Minibinder design against a Methanosarcinaceae integrase family protein

A loop histidine flanked by leucine-bearing helices marks the binding site on the target, an integrase family protein from Methanosarcinaceae (possibly a single domain of it). All structures and binding changes described here are computed predictions, not measurements.

Target sequence: MKYSKEWLRENELKKILNNTTISEKYEIWILLMYTPALRVSEALNVRVRDLDFENECIEIYGGKGKDDTEMQKAPCNISVLKRLKRYAEHSDLRPKEYIMFSQKKKKASRFHVYNVLNKLCSQAGIDKKIGTHTLRRSRAEHLLDRGLSLTYVSRFLRHKNLATTMAYLDVSTTDIQREMSKIDDSVEEIL

Starting binder, 63 residues in three helices: DEEIIKEFKKAIKELSKMNTAEAKIALTIVIMLYKKYISTKDSKERKKLIKLFEELVKDVFDQ

Backbone model:
């Protein structure tokens, strides 16, 4: 079984989510970051109106290296979207307000999010430090474990520059798999 | 030109140490970019490959 401190295994994430002391608020934070593979910075900016039930996605504006007007669609299954919406309704959030809120419905701070996530991790007995990309990386690894291709996962994660480069090089999924099968030899040759 | 090759090798070394799906994909693509860069003599193509490399490295390492 593959081990790394850079992401959570599926059973580790289960332990966190099934912990009897986890609040609905923090469960929602984890689901919002994990399911669509959002960076913490992206998740902090998700508003109620950004939940797109028709297209089964979350609209992401102003991601790293993007203009505020550029929108990306992060796939998110309907059951999680419904749960996020119900949480927003019970919290009396308006369409422009943030799913990840703190006191007086202000946007939660990045520092507070990291503190909460690492406390939850510790409480579940998991010896890992959660950072900006931990849940996003966890989603990527879990999709790969379930048989999705590296090319699909790259597009799921919205790596625009990787997709552009792959198109320029005219590489297929098969080409990537071939190079990966000999990656250690290639690295040794170059270095 | 020597500086660019050094930057490719630095990125390859750093990516090879990482254990994430994103790093594995990026490493594969950077290696493909590097191999094309050293095999081509066209300065226009080399300049485009450098731009793609720099944007990819920025996307992967600055996040």
């Amino acid at each position: 079984m593959k081990y790394s401190k850079e992401w959570l295994r599926e059973n580790e994430l289960k332990k966190i989510l099934n912990n009897t002391t986890i609040s609905e608020k923090y469960e929602i934070w984890i689901l919002l970051m994990y399911t669509p593979a959002l960076r913490v910075s992206e998740a902090l900016n998700v508003r109620v109106r950004d939940l797109d039930f028709e297209n089964e996605c979350i609209e992401i504006y102003g991601g790293k290296g993007k203009d505020d007007t550029e929108m990306q669609k992060a796939p998110c299954n309907i059951s999680v979207l419904k749960r996020l919406k119900r949480y927003a309704e019970h919290s009396d959030l308006r369409p422009k307000e943030y799913i990840m809120f703190s006191q007086k419905k202000k946007k939660a701070s990045r520092f507070h999010v990291y503190n909460v996530l690492n406390k939850l991790c510790s409480q579940a007995g998991i010896d890992k430090k959660i950072g900006t990309h931990t849940l996003r990386r966890s989603r990527a690894e879990h999709l790969l474990d379930r048989g999705l291709s590296l090319t699909y996962v790259s597009r799921f994660l919205r790596h625009k520059n990787l997709a552009t480069t792959m198109a320029y090089l005219d590489v297929s999924t098969t080409d990537i798999q071939r190079e990966m099968s000999k990656i250690d030899d290639s690295v040794e040759e170059i270095l | 030109d020597e500086e660019i090759i050094k930057e490719f090798k630095k990125a390859i070394k750093e990516l090879s140490k990482m254990n994430t799906a994103e790093a594995k994909i990026a490493l594969t693509i950077v290696i493909m970019l590097y191999k094309k860069y050293i095999s081509t003599k066209d300065s226009k193509e080399r300049k485009k490959l450098i731009k793609l490399f720099e944007e990819l490295v920025k996307d992967v390492f600055d996040q």

Each design is compared with the template, the best sequence so far, and its mutations carry forward only if it becomes the new template. Mutated residues are always the binder's, and the residues they touch are the target's.

1. T28->W and K35->E change helix 2, where T28 rests on I176, E179 and M180 and K35 forms a salt bridge with E179. The result is a predicted loss. The binder cannot be placed reliably, so the cause is uncertain: tryptophan may be too bulky, or glutamate may repel target E179.

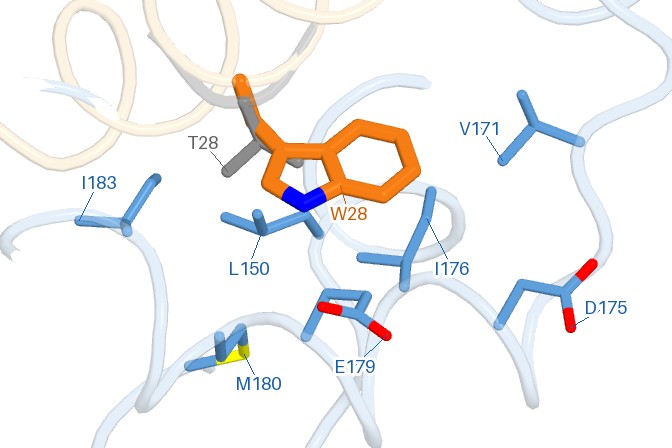
T28->W near target I176, E179 and M180, with the old side chain gray, the new one orange and target residues blue. These views use one predicted model apiece and draw its polar contacts as dashes; only those that persist from model to model count as bonds in the text.

2. E22->Y replaces a helix 2 glutamate that touches L157 and hydrogen-bonds to H159. Predicted affinity is far higher, and this becomes the template. Tyrosine keeps those contacts, adds L144, L150, V153, S154 and L162, and makes a backbone hydrogen bond to E141. The ring probably suits this largely nonpolar pocket better than a charge does, while still offering the histidine a polar partner.

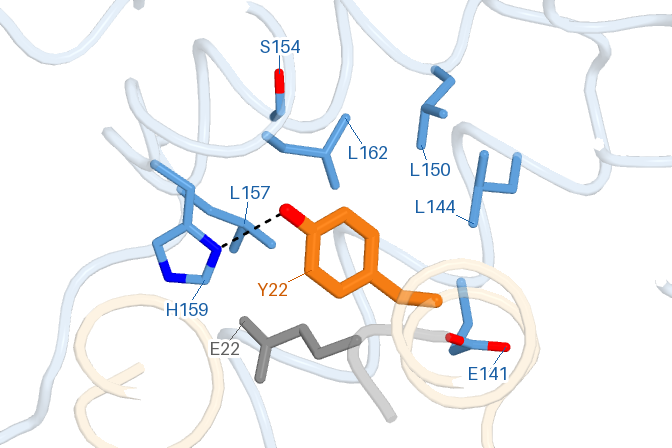
E22->Y among target L144, L150, L157 and H159.

3. Q63->T alters the last residue, which lies against H133 and hydrogen-bonds to R39, R136 and R137. The prediction is essentially unchanged. Threonine makes only a backbone hydrogen bond to R137, suggesting that the glutamine's other contacts contribute little.

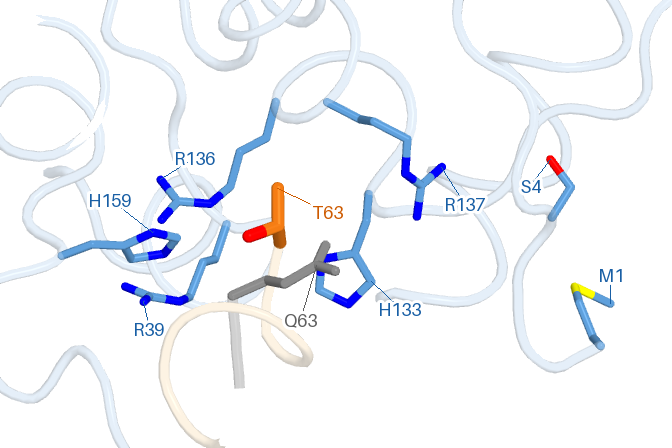
Q63->T with target R39, H133, R136 and R137.

4. A21->R in helix 2 accompanies E55->N in helix 3; the old residues make backbone hydrogen bonds to E141 and N161, respectively. The pair comes out ahead in the prediction and becomes the template. Both bonds persist, and R21 also reaches L144. That packing may help, as may positive charge near target E141, but neither mutation is tested alone.

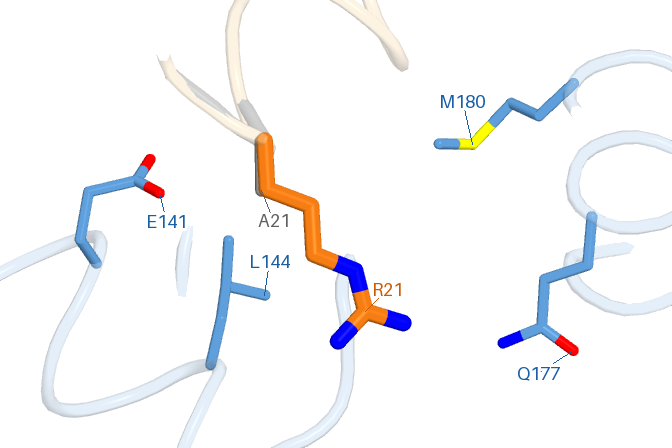
A21->R beside target E141 and L144.

5. K48->A shortens a helix 3 residue lying on Y168, and D62->N neutralizes a tail residue salt-bridged to R39 and R136. Predicted affinity stays about level. A48 still meets Y168, while N62 trades the bridges for a backbone bond to R39 and contact with K64. Neither charge appears essential.

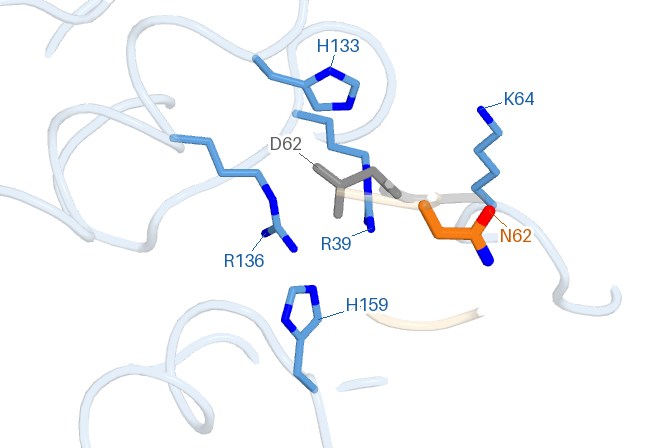
D62->N near target R39, K64 and R136.

6. Y22->F removes the hydroxyl from the pocket tyrosine, which hydrogen-bonds to H159. The mutation is disfavored by the calculation. Phenylalanine stays in the pocket but loses that bond and the contacts with L144 and L162. The hydroxyl probably helps anchor the ring.

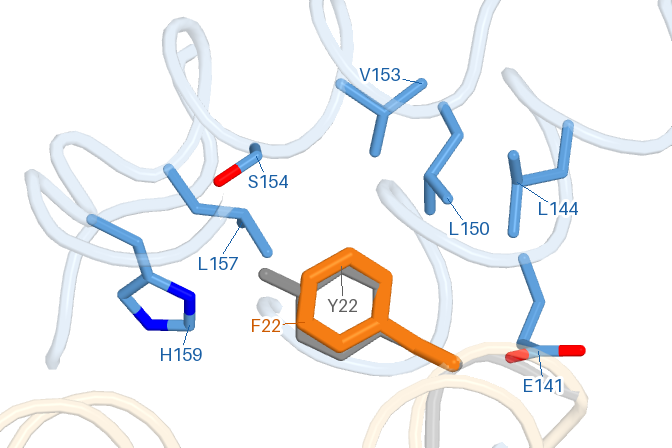
Y22->F among target L144, L157 and H159.

7. K24->R changes a helix 2 lysine that only grazes M180 and I183. The calculation shows no real difference. Arginine settles against M180 and forms a salt bridge with D184, which may be too exposed to water to add much.

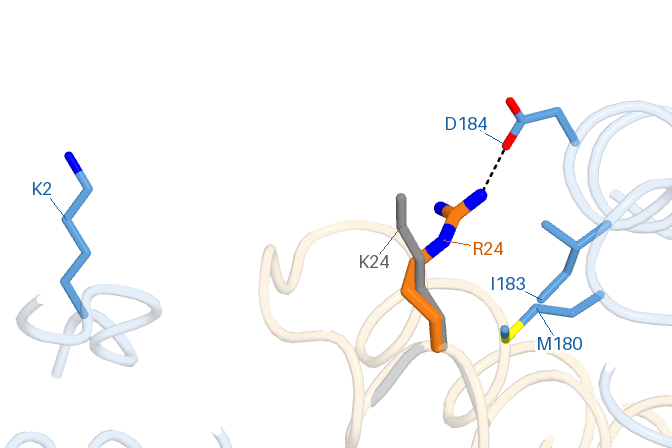
K24->R with target M180, I183 and D184.

8. R21->K, I29->F, M32->D and D59->E come together. R21 touches L144, I29 and M32 cover a nonpolar patch including M166, V171 and I176, and D59 hydrogen-bonds to H159, K160 and N161. Predicted affinity is lower. K21 gains a salt bridge to D145, F29 spreads further and E59 still bonds to the target backbone, but D32 loses V171 and I176 and sits close to E179. That meeting of like charges is a plausible cause, though it is not isolated.

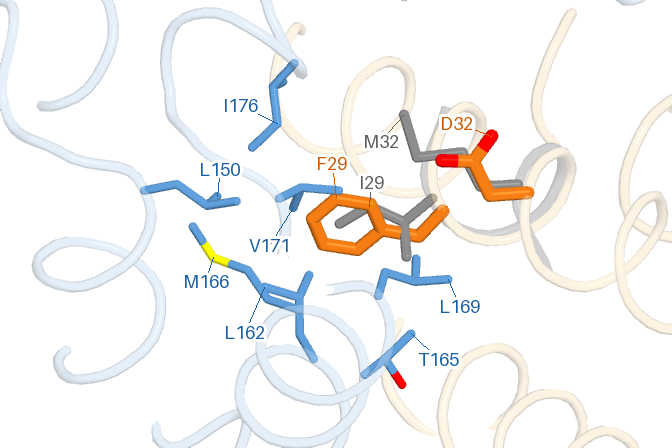
I29->F and M32->D against target M166, L169, V171 and I176.

9. K58->F, D59->F, V60->R and Q63->F rework the binder's C-terminal end. D59 bonds to the stretch from H159 to N161, while the others only brush K64 or H159. A large predicted loss follows. F58 and F63 find new contacts, but R60 has no stable partner and F59 makes none of the aspartate's hydrogen bonds. Losing that network may be the main cost, although the other mutations could contribute.

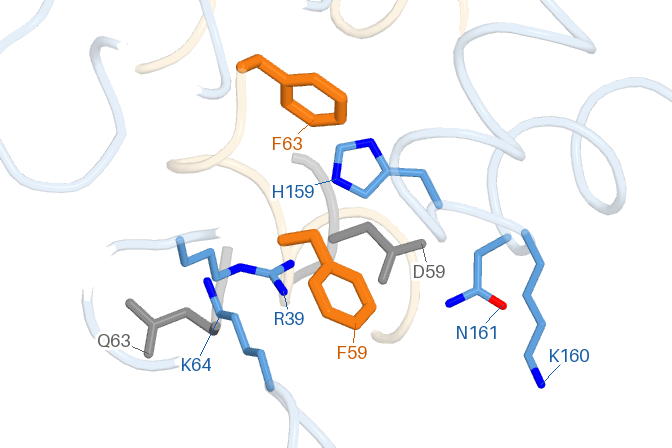
D59->F and Q63->F near target K64, H159, K160 and N161.

10. I25->L changes a helix 2 residue touching L150 and M180, and K48->I one touching Y168. The design roughly ties with the template in the prediction. L25 retains L150 and I48 retains Y168, so both positions seem to accept other aliphatic shapes.

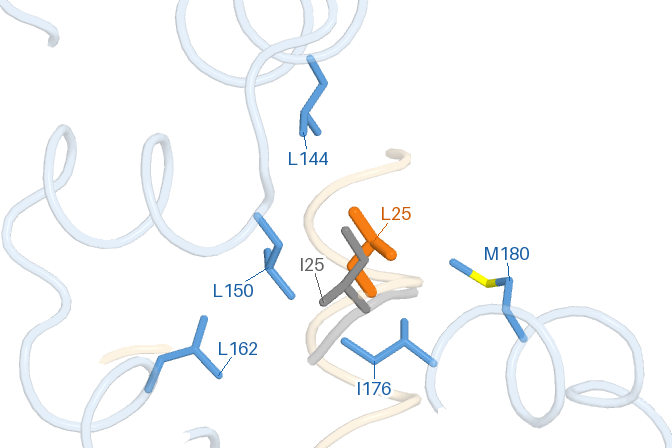
I25->L with target L150, L162 and M180.

11. K36->T replaces a helix 2 lysine skimming L169, and L49->F a helix 3 leucine resting on Y168. This design comes out behind in the prediction. Both new residues contact those same partners, but binder M32 loses target I176 and binder N55 loses its backbone bond to N161. A small shift in seating could be responsible; the local contacts offer no explanation.

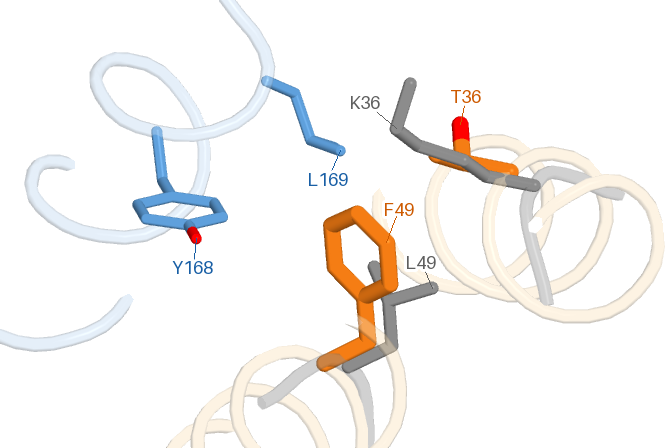
L49->F and K36->T beside target Y168 and L169.

12. K35->A, L52->D, N55->Y and K58->E fall mostly in helix 3. L52 lies on Y168, N55 bonds through its backbone to N161, and the lysines hardly reach the target. Predicted affinity is far lower. No dependable model of the complex emerges, so the new contacts are unknown. Pressing aspartate against the ring of target Y168 is one possible cause among several.

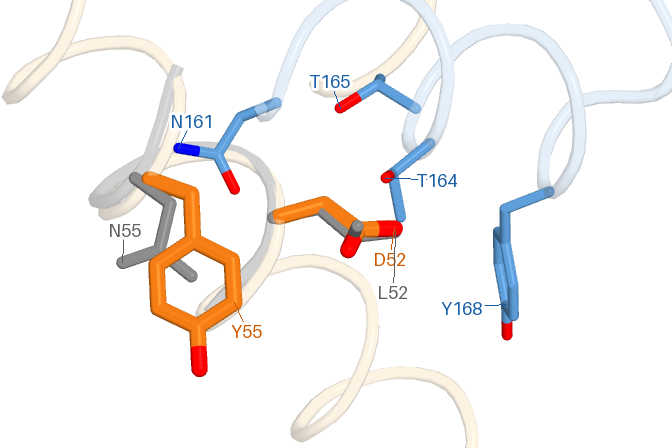
N55->Y and L52->D, laid onto the template's pose, near target N161 and Y168.

13. Y22->M, I25->F, V60->Y and D62->W span pocket and tail. Y22 bonds to H159, I25 touches L150 and M180, V60 grazes H159, and D62 pairs with R39 and R136. There is little predicted change. M22 lacks the H159 bond, W62 has no lasting contact, and binder D59 loses its bonds to the target backbone. However, F25 reaches L162, M166 and I176, Y60 leans on H159, and binder R21 pairs with E141, so gains may offset losses.

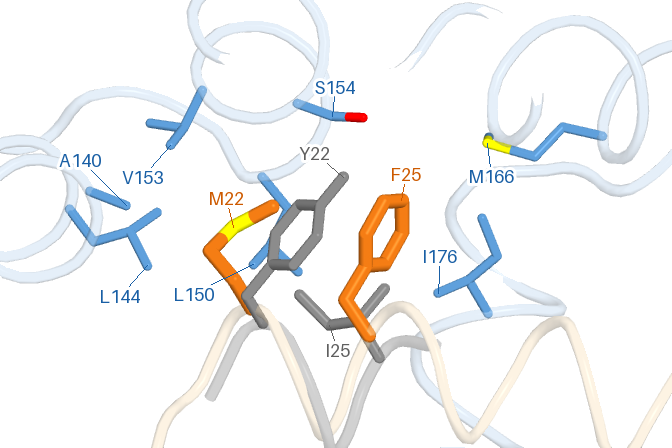
Y22->M and I25->F among target L144, L150, M166 and I176.

14. K9->D changes a helix 1 lysine lying across I190 and L191, and E45->K a helix 3 residue at the fringe of Y168. The pair is disfavored by the calculation. K45 remains peripheral, while D9 disengages and binder I12 and K13 lose contacts with the target's C-terminal end. A short, charged aspartate probably cannot replace the lysine's long hydrocarbon stem, though it is not tested alone.

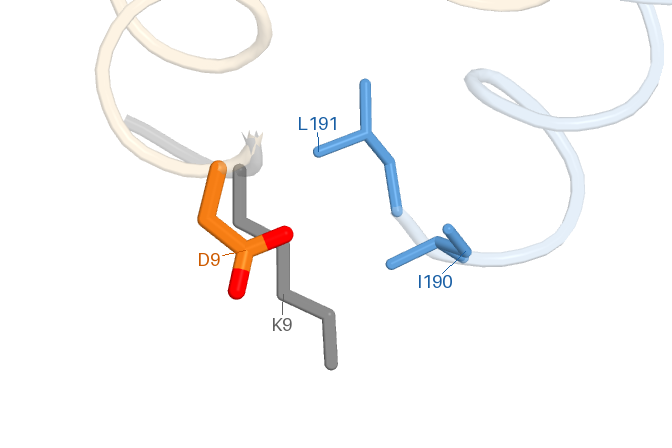
K9->D next to target I190 and L191.

15. T28->A trims the threonine that meets I176, E179 and M180. Predicted affinity holds about steady. Alanine keeps only E179, while binder I31 picks up I183 and binder K35 pairs with E179. The threonine's extra packing seems dispensable, or its neighbors compensate.

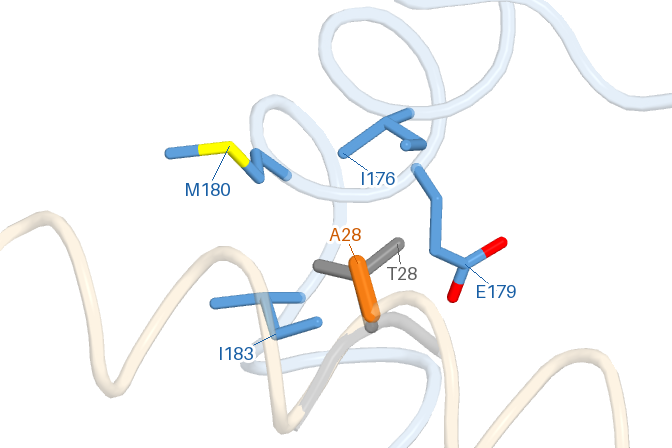
T28->A with target I176, E179, M180 and I183.

16. K17->E, T20->G, I25->L and D59->E are combined. K17, ending helix 1, scarcely reaches E6; loop residue T20 touches W7 and E141; I25 meets L150 and M180; and D59 bonds to H159, K160 and N161. The outcome is a predicted gain, and this becomes the template. E17 forms a salt bridge with K5, and although G20 makes little contact, binder N19 now bonds backbone to backbone with target K5. L25 touches L162, and E59 extends its hydrogen bonds to that residue's backbone. Glycine may let the loop settle against the target's N-terminus, but the credit cannot be divided.

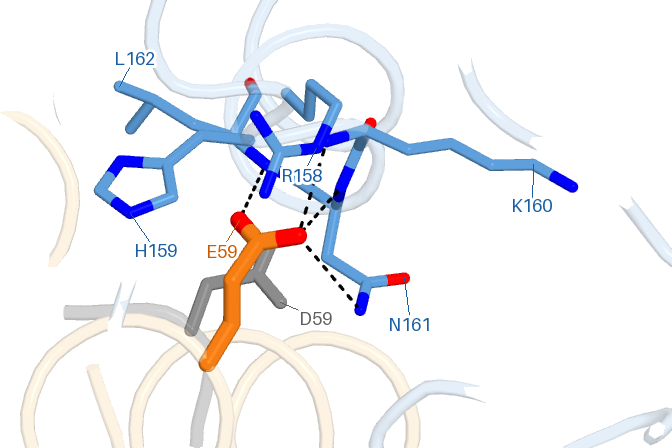
D59->E alongside target H159, K160, N161 and L162.

Design 16 is the best overall, with a confidently modelled interface and far higher predicted affinity than the start. It carries K17->E, T20->G, A21->R, E22->Y, I25->L, E55->N and D59->E.

Final sequence: DEEIIKEFKKAIKELSEMNGRYAKLALTIVIMLYKKYISTKDSKERKKLIKLFENLVKEVFDQ

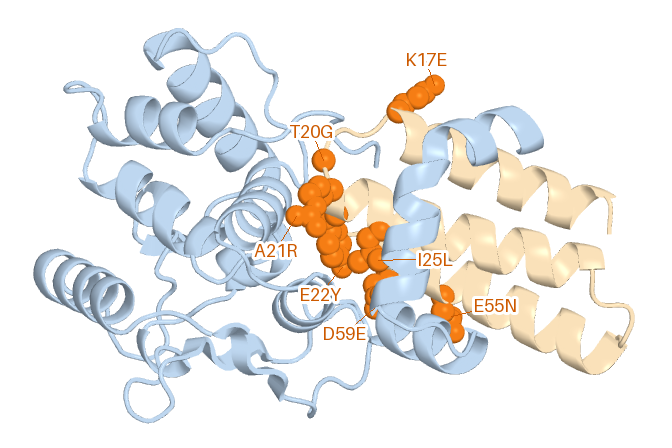
The final complex, with the target pale blue, the binder pale orange and side chains that differ from the start as orange spheres.

The predictions most clearly favor tyrosine at binder position 22, filling the pocket by target V153 and L157 while hydrogen-bonding to H159. Around it they favor nonpolar side chains at binder positions 25, 29 and 32, leucines at 49 and 52 against target Y168, and a long side chain at 9 over target I190 and L191. Aspartate or glutamate at binder position 59 suits the target backbone at K160 and N161. Binder R21 with N55, and E17 with G20, are supported only as parts of combinations.

Binder positions 24, 48, 62 and 63 appear tolerant. The calculation disfavors phenylalanine in place of binder Y22. On the weaker evidence of combined mutations, it also disfavors aspartate at the packing positions 9, 32 and 52, and large rings at 28, 49 and 59.